# Mutating an antibody Fv against a helix-hairpin-helix protein

An arginine on one of the target's helices reaches in among the antibody's side chains, with acidic patches and stretches of loop nearby. The target is a helix-hairpin-helix domain-containing protein from unclassified Gammaproteobacteria. Every structure and binding effect here is computed, not measured.

Target sequence: MYINKTIATLLLTCLFIGNVNAQSILNANTASETELSSIPGFNEAAIELILENRPFNTVGELNNQLSTLMSSNELEDVYGYVFVPLKLNSASDDDIQLIPGVGSRMAHEFEEYRPYTSMNQFRREIGKYVDEDEVARYEMYVILE

Starting Fv: VH: EVQLVQSGAEVKKPGASVKVSCKASGYTSTSYSMYWVRQAPGQGLEWIGEINPAVFKTNFNEKFKSRATLTVDTSTSTAYLELSSLRSEDTAVYYCARPDDVDYWGQGTLVTVSS VL: DIQMTQSPSSLSASVGDRVTITCKASQNVYNNVAWFQQKPGKAPKGLIRSATTLESGVPSRFSGSGSGTDFTLTISSLQPEDFATYYCQQFFLGSETFGQGTKVEIK

In silico complex, binder last:
């Protein structure tokens, strides 16, 4: 998403004036209050909720709490900026579906190729279903574990 | 084993709404994605949409987006399709289905729309 | 919308025949295709997912091939229980469309 891989995050790109493209996705468990405050549409109540309740063991835990404040459409936008990284080898089907644009069909494909032993394996297998830019976007949400 | 049991046949007049239920059993109660498909008499299959209530996401065929509502009651493991502003072209068998590793479909619910 | 065009719309075959049904997508859908079997009065049954992967419990005489825009379901040796209507479905990036179906009848 992006025309520009300009940001380690929206915040970071603004601070560095870099031409980064891909904006990094903030980790809800480690992001600073300043970084969280930079997320478009993210109100003070949502920031406080994260700061008070982290660490979240999964993105599903984060989503359950933020859903008390925000609609699913708003959360889909917010998850373009902040997330809890998914463990490729153990994340639940439902948690994988929290990646923006990922439905039940794609979540199944993430699970089909387990266990993953490298990110190259992830790119190869998931690239059977979406283009390279979409695979690169998914990589921002996952960790190899 | 997973089973999907749907509500009984319905007869409706044009302009009315219908709500079809789909009760799942044999699943863990925490994960419940469902998609909906219909089939008009003598015709092929048409996808309506899907819902994942655990993440509060729905996705619709654009043709139905303005008239269809998908919900789930997690306490009863029951999914619902509501279709409003019915027309005779909405006469069809409506199916719920799970699109995962084991393909499970409900038995179908005939909805007849006639004046 | 992504169109899925099946060929043929019907065919007649004998037990033991090799049957081939094709499905063409109007744009690249990668491997996001499934195949279904439906008998009269019954709900559809999944046969193939992800273009080539046989669903659990489906006989090995069924196979799927293709990627991108051109997909094929093959029944290597038709059995009496295989006379049915077959559908392809694409599900690329949350858009889902079925082909119009192919009826396989006894010759």
């Amino acid at each position: 998403m992006y025309i520009n891989k300009t940001i380690a995050t929206l915040l970071l790109t603004c601070l560095f004036i870099g031409n980064v493209n891909a904006q990094s996705i903030l980790n809800a468990n480690t992001a600073s209050e300043t970084e969280l405050s930079s997320i478009p549409g993210f109100n003070e109540a949502a920031i406080e909720l994260i700061l008070e309740n982290r660490p979240f063991n999964t993105v599903g835990e984060l989503n359950n709490q933020l859903s008390t404040l925000m609609s699913s459409n708003e959360l889909e936008d917010v998850y373009g900026y902040v997330f809890v990284p998914l463990k490729l080898n153990s994340a639940s089907d439902d948690d994988i579906q929290l990646i923006p644009g990922v439905g039940s069909r794609m979540a199944h494909e993430f699970e089909e190729y387990r266990p993953y032993t490298s990110m190259n394996q992830f790119r190869r297998e998931i690239g059977k279903y979406v283009d390279e830019d979409e695979v690169a976007r998914y990589e921002m949400y996952v960790i190899l574990e | 084993e997973v089973q999907l049991v749907q509500s009984g046949a319905e007869v409706k007049k044009p302009g009315a709404s219908v709500k079809v239920s789909c009760k799942a059993s044999g699943y863990t109660s925490t994960s419940y994605s469902m998609y909906w498909v219909r089939q008009a008499p003598g015709q092929g299959l048409e996808w309506i949409g899907e819902i994942n209530p655990a993440v509060f996401k729905t996705n619709f065929n654009e043709k139905f987006k303005s008239r269809a509502t998908l919900t789930v009651d997690t306490s009863t493991s029951t999914a619902y399709l509501e279709l409003s502003s019915l027309r005779s072209e909405d006469t069809a068998v409506y199916y719920c289905a799970r699109p995962d590793d084991v393909d499970y479909w409900g038995q179908g619910t005939l909805v007849t729309v006639s004046s | 919308d992504i169109q899925m065009t099946q060929s043929p719309s019907s065919l007649s075959a004998s037990v033991g025949d090799r049957v081939t049904i094709t499905c063409k997508a109007s744009q690249n859908v990668y491997n996001n295709v499934a195949w279904f079997q439906q008998k009269p009065g019954k709900a559809p049954k999944g046969l193939i997912r992800s273009a080539t992967t046989l669903e659990s419990g489906v006989p090995s005489r069924f196979s799927g091939s293709g990627s991108g825009t051109d997909f094929t379901l093959t029944i290597s040796s038709l059995q009496p229980e295989d006379f049915a209507t077959y559908y392809c479905q694409q599900f690329f990036l949350g858009s889902e469309t079925f082909g119009q179906g192919t009826k396989v009848e006894i010759k």

Numbering runs sequentially along each chain. Antibody residues are marked heavy or light, and unmarked residues belong to the target. The arginine is R105, which meets heavy Y35 and light Q89, F91 and E96. Each candidate is compared with the baseline, the best design so far.

## Light E96D

Should the binder carry light E96D, its predicted affinity holds steady. The CDR-L3 glutamate forms a salt bridge with R105, while aspartate, one methylene shorter, makes no stable contact. The bridge apparently adds little net benefit, perhaps because charged groups give up water to pair. The baseline keeps glutamate.

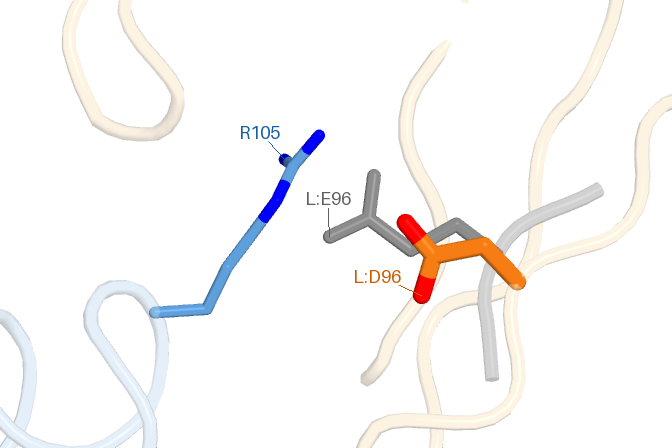
Light E96D beside target R105, with the old side chain in gray, the new one in orange and target residues in blue. Each close-up shows one of several predicted models, with close polar atoms joined by dashes; the text counts only contacts that most of the models share.

## Light S50Y

Flag on light S50Y: a large predicted affinity loss. The CDR-L2 serine hydrogen-bonds to E109 and rests against Y129. Tyrosine keeps both interactions, packs against E109 and adds a bond to the R105 backbone.

The cost shows up elsewhere: heavy E50 loses its bond to S104, light N31 its backbone bond to K128, and light N32 its packing against Y129. The ring probably crowds its neighbors out of position, and serine stays.

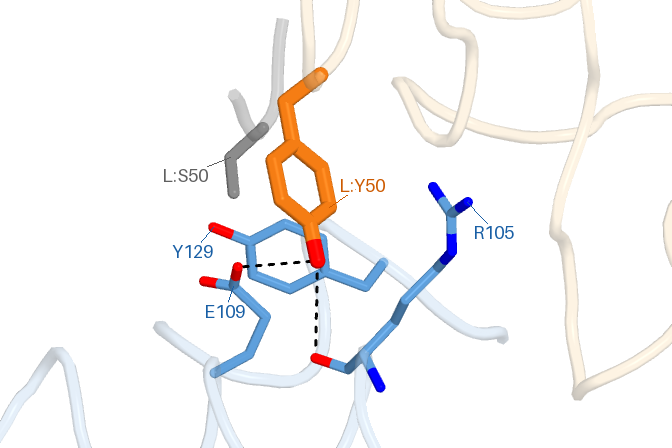
Light S50Y with target R105, E109 and Y129.

## Light N31L

Light N31L is predicted to be favorable for binding and becomes the baseline. Both asparagine and leucine at this CDR-L1 position make a backbone-to-backbone hydrogen bond with K128 and lie against K128 and Y129. Leucine may better suit the lysine's aliphatic stem and the tyrosine ring. Heavy E50 also gains a bond to the S104 backbone, though the contacts alone don't settle the cause.

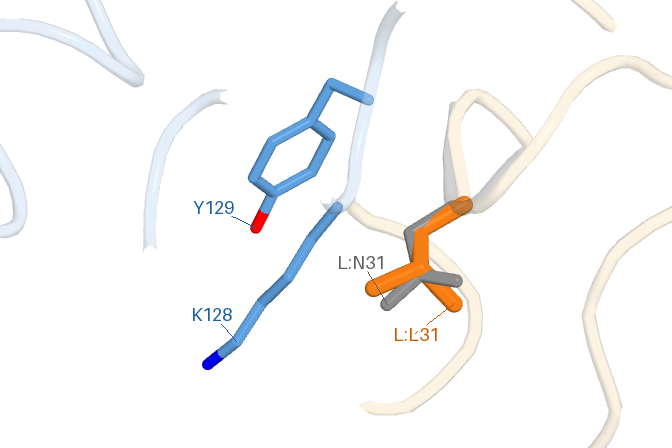
Light N31L with target K128 and Y129.

## Heavy V55I

With heavy V55I, modelled affinity stays about level. Valine in CDR-H2 touches D94 and L98, and the slightly longer isoleucine also reaches Q97. Heavy E50 loses its new bond to the S104 backbone, which suggests that bond is not decisive. The baseline is unchanged.

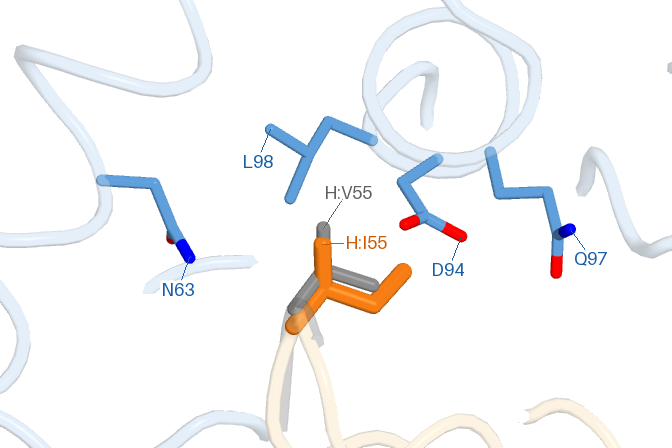
Heavy V55I with target N63, D94, Q97 and L98.

## Light S50L

Flag on light S50L: a predicted drop in affinity. Leucine packs against E109 and Y129 but has no hydroxyl to bond with E109. The backbone bond from light L31 to K128 goes too, as does heavy E50's bond to the S104 backbone. Tyrosine bonds to E109 and still fares badly, so bulk is the likelier shared problem. Serine remains.

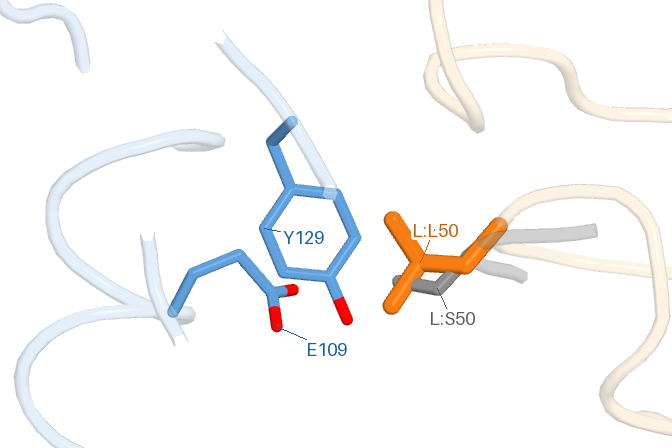
Light S50L with target E109 and Y129.

## Light Y30R

Light Y30R is predicted to be strongly unfavorable for binding. The CDR-L1 tyrosine lies along K128, Y129, V130 and D131. Arginine covers the same stretch and adds a bond to the G127 backbone, but light L31 loses its backbone bond to K128 and light F92 comes off V130. A rigid ring may brace this region better than a flexible, charged chain. Tyrosine is retained.

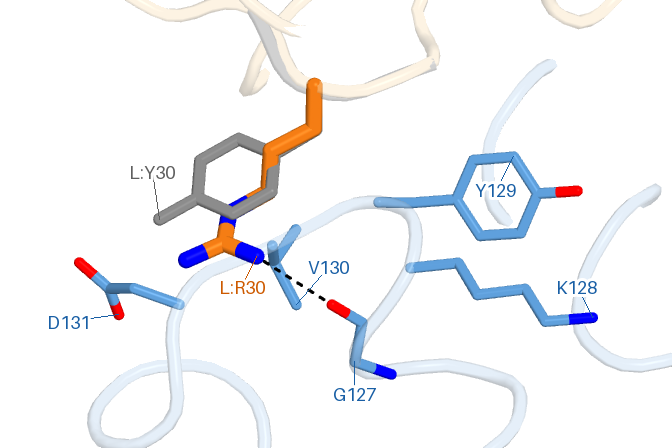
Light Y30R with target G127, K128, Y129, V130 and D131.

## Heavy V55I and F56L, light F91Y and L93G

Should the binder carry these four mutations, its expected affinity barely moves. Heavy I55 trades D94 for Q97 while holding L98. Heavy L56 keeps the backbone bond to S72 but gives up the phenylalanine's contact with S67. In CDR-L3, light Y91 sits against R105 as phenylalanine does, while light G93 has no side chain to replace leucine on E134.

Heavy Y35 gains a bond to S104 as heavy E50 loses its bond to that residue's backbone. Gains and losses may cancel, and the baseline stands.

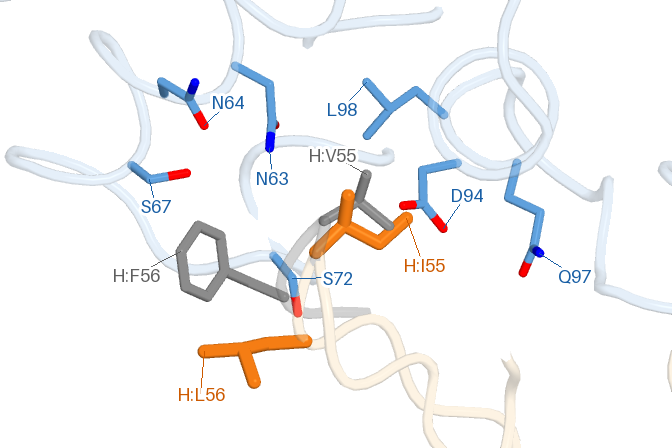
Heavy V55I and F56L with target S67, S72, D94, Q97 and L98.

## Heavy S33E and K57Y, light L31D and L93I

Flag on this set: a steep predicted loss of affinity. Heavy K57 in CDR-H2 forms a salt bridge with E76 and bonds to the backbone of Q97, I99 and V102, an arrangement well suited to an ammonium group. Tyrosine keeps none of it.

In CDR-H1, heavy S33 only grazes Q97 and S104. Glutamate bonds to both but brings negative charge close to D93 and D94. Light D31 preserves the leucine's contacts, light I93 loses E134, and heavy E50 lets go of S104. The missing lysine and the charge repulsion are plausible causes, but neither is isolated. Nothing is kept.

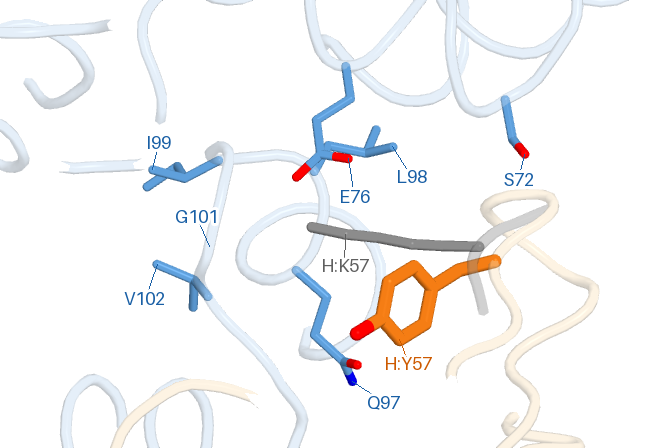
Heavy K57Y with target E76, Q97, I99 and V102.

## Heavy N52L

Heavy N52L is unfavorable for binding in the prediction. The CDR-H2 asparagine hydrogen-bonds to D94 and Q97, whereas leucine merely touches Q97. Heavy K57 gains packing against E76, and heavy E50 loses its bond to the S104 backbone. Since the two side chains are similar in size, the missing amide is the likely cause. Asparagine stays.

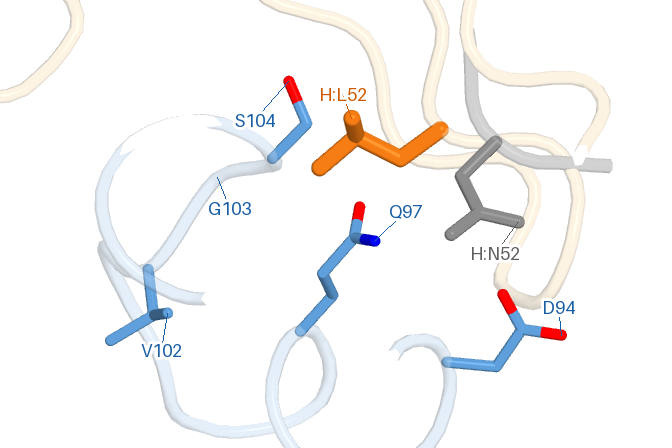
Heavy N52L with target D94 and Q97.

## Heavy S31T, E50P and N52R, light F92R

With these mutations, predicted affinity falls sharply and the binder shifts on the target. Heavy T31 loses the serine's bond to D94, and heavy P50 loses the glutamate's bonds to S104. Heavy R52 only brushes Q97, so a long donor apparently cannot replace the compact amide here. Light R92 abandons the phenylalanine's packing on V130 and grazes Y129.

Heavy P99 now meets R105, but heavy A54 and V55 leave D94 and heavy F56 leaves S67. No single mutation can be blamed, and the baseline holds.

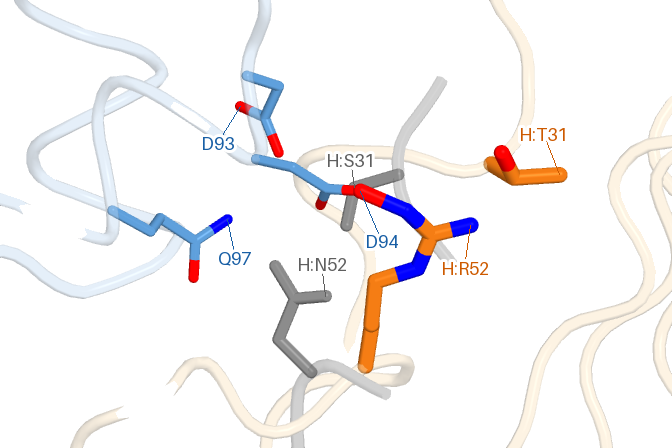
Heavy N52R and S31T with target D93, D94 and Q97.

## Heavy S31I and S33R, light N32P and S95G

Flag on these four: a large predicted affinity loss, with no reliable placement of the binder, so new contacts can't be read. Heavy S31I removes the hydroxyl that bonds to D94, and heavy S33R adds bulk near Q97 and S104. Light N32P removes a CDR-L1 amide that bonds to the Y129 backbone, while light S95 has no stable contact to lose. The candidate is dropped.

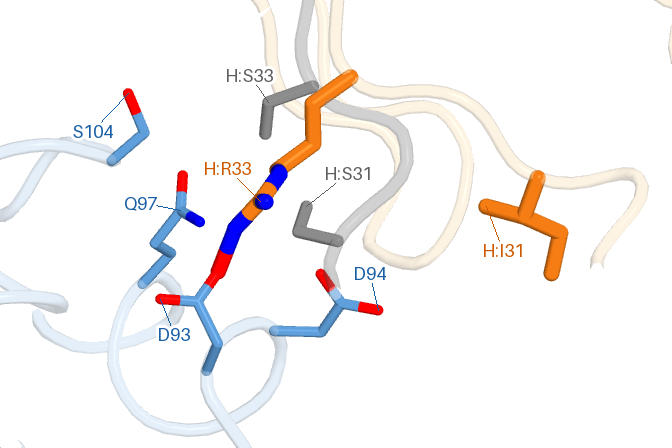
Heavy S33R and S31I with target D93, D94, Q97 and S104.

## Light N32V

Light N32V is computed to be highly unfavorable for binding. Asparagine both packs against Y129 and bonds to its backbone, while valine only packs. Leaving a backbone polar group without its partner is probably costly, which may also contribute to the proline candidate's result. Asparagine is kept.

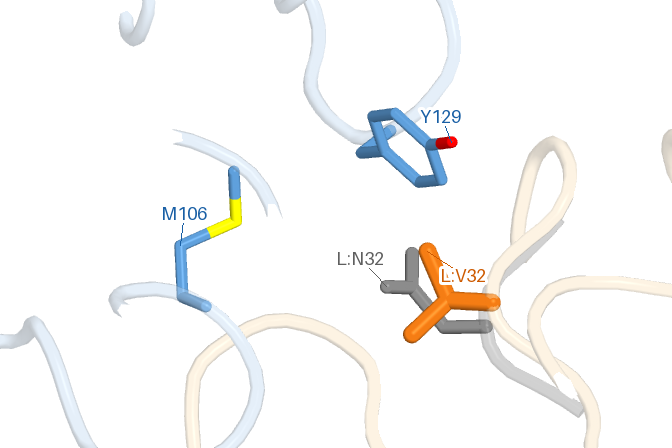
Light N32V with target M106 and Y129.

## Heavy S31R and K57S, light L31D and R49K

Should the binder carry this group, its predicted affinity plunges, and no trustworthy complex emerges. Heavy S31R replaces the small partner of D94, and heavy K57S is probably too short for the lysine's network. Light L31D puts charge where leucine packs.

Light R49, a framework residue, bonds to and packs against H108 and forms a salt bridge with E112. Lysine keeps the charge but lacks the flat guanidinium. The individual effects are unknown, and none of these mutations goes forward.

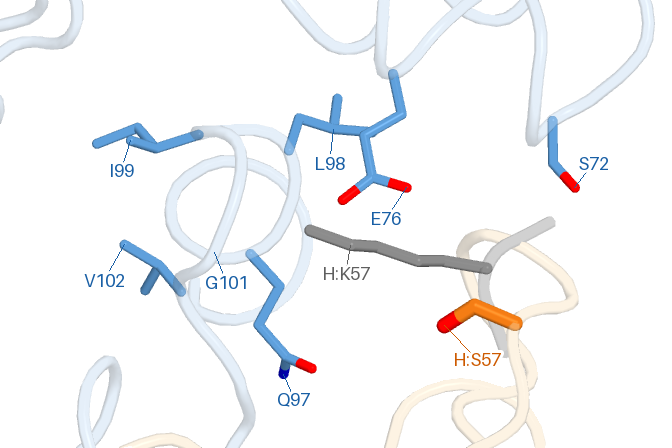
Heavy K57S with target E76, Q97, I99 and V102.

## Heavy S33Y, light N32F, R49N and F91L

Flag on this combination: a major predicted loss of affinity, with the binder's position left unresolved. Heavy S33Y adds a ring beside Q97 and S104, and light N32F removes the amide serving Y129. Light R49N drops the charge facing E112, and light F91L removes the ring against R105. Any of them could contribute, so the baseline is left as it is.

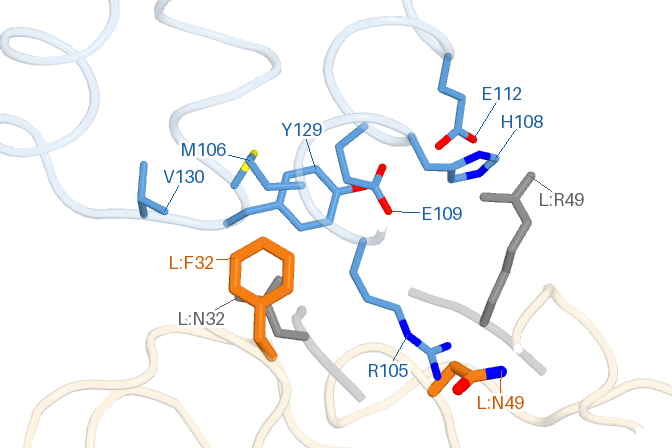
Light N32F and R49N with target H108, E109, E112 and Y129.

## Heavy V55I and F56L, light F91Y and G94N

This set is predicted to be favorable for binding and becomes the baseline. As before, heavy I55 moves from D94 to Q97 and holds L98, heavy L56 leaves S67 but keeps its backbone bond to S72, and light Y91 rests against R105. Light G94 in CDR-L3 makes no stable contact, whereas asparagine bonds to the backbone of G101 and G103, a glycine-rich loop with accessible main chain.

The earlier candidate sharing the other three mutations is neutral, which points toward light G94N. That candidate also lacks light L93, however, so keeping the leucine may share the credit.

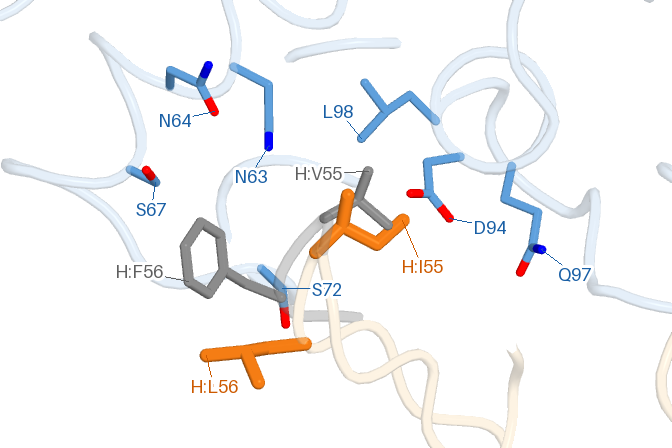
Heavy V55I and F56L with target S67, S72, D94, Q97 and L98.

## What this target wants

The best design carries heavy V55I and F56L with light N31L, F91Y and G94N. It has a confidently modelled interface and is predicted to bind better than the start.

Final Fv: VH: EVQLVQSGAEVKKPGASVKVSCKASGYTSTSYSMYWVRQAPGQGLEWIGEINPAILKTNFNEKFKSRATLTVDTSTSTAYLELSSLRSEDTAVYYCARPDDVDYWGQGTLVTVSS VL: DIQMTQSPSSLSASVGDRVTITCKASQNVYLNVAWFQQKPGKAPKGLIRSATTLESGVPSRFSGSGSGTDFTLTISSLQPEDFATYYCQQYFLNSETFGQGTKVEIK

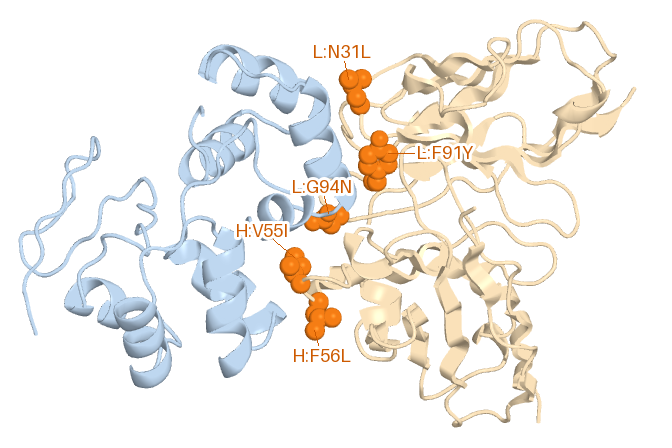
The final complex, with the target in pale blue, the binder in pale orange and side chains that differ from the start as orange spheres.

Along K128 to D131, the predictions favor tyrosine at light 30, leucine at light 31 and asparagine at light 32 to satisfy the Y129 backbone. They also favor a small serine at light 50 beside E109 and an amide at heavy 52 for D94 and Q97.

Evidence from combined mutations is less direct. It supports lysine at heavy 57 for E76 and the nearby backbone, arginine at light 49 for H108 and E112, and asparagine at light 94 with leucine kept at light 93. Heavy E50 on S104, light F92 on V130 and an aromatic at light 91 against R105 also look worth preserving. Conservative swaps at heavy 55 and light 96 appear tolerated.

The predictions argue against bulk at light 50, arginine at light 30, hydrophobic replacements for light N32 or heavy N52 and, tentatively, negative charge near D93 and D94. An added hydrogen bond is not expected to help if its neighbors lose their hold in exchange.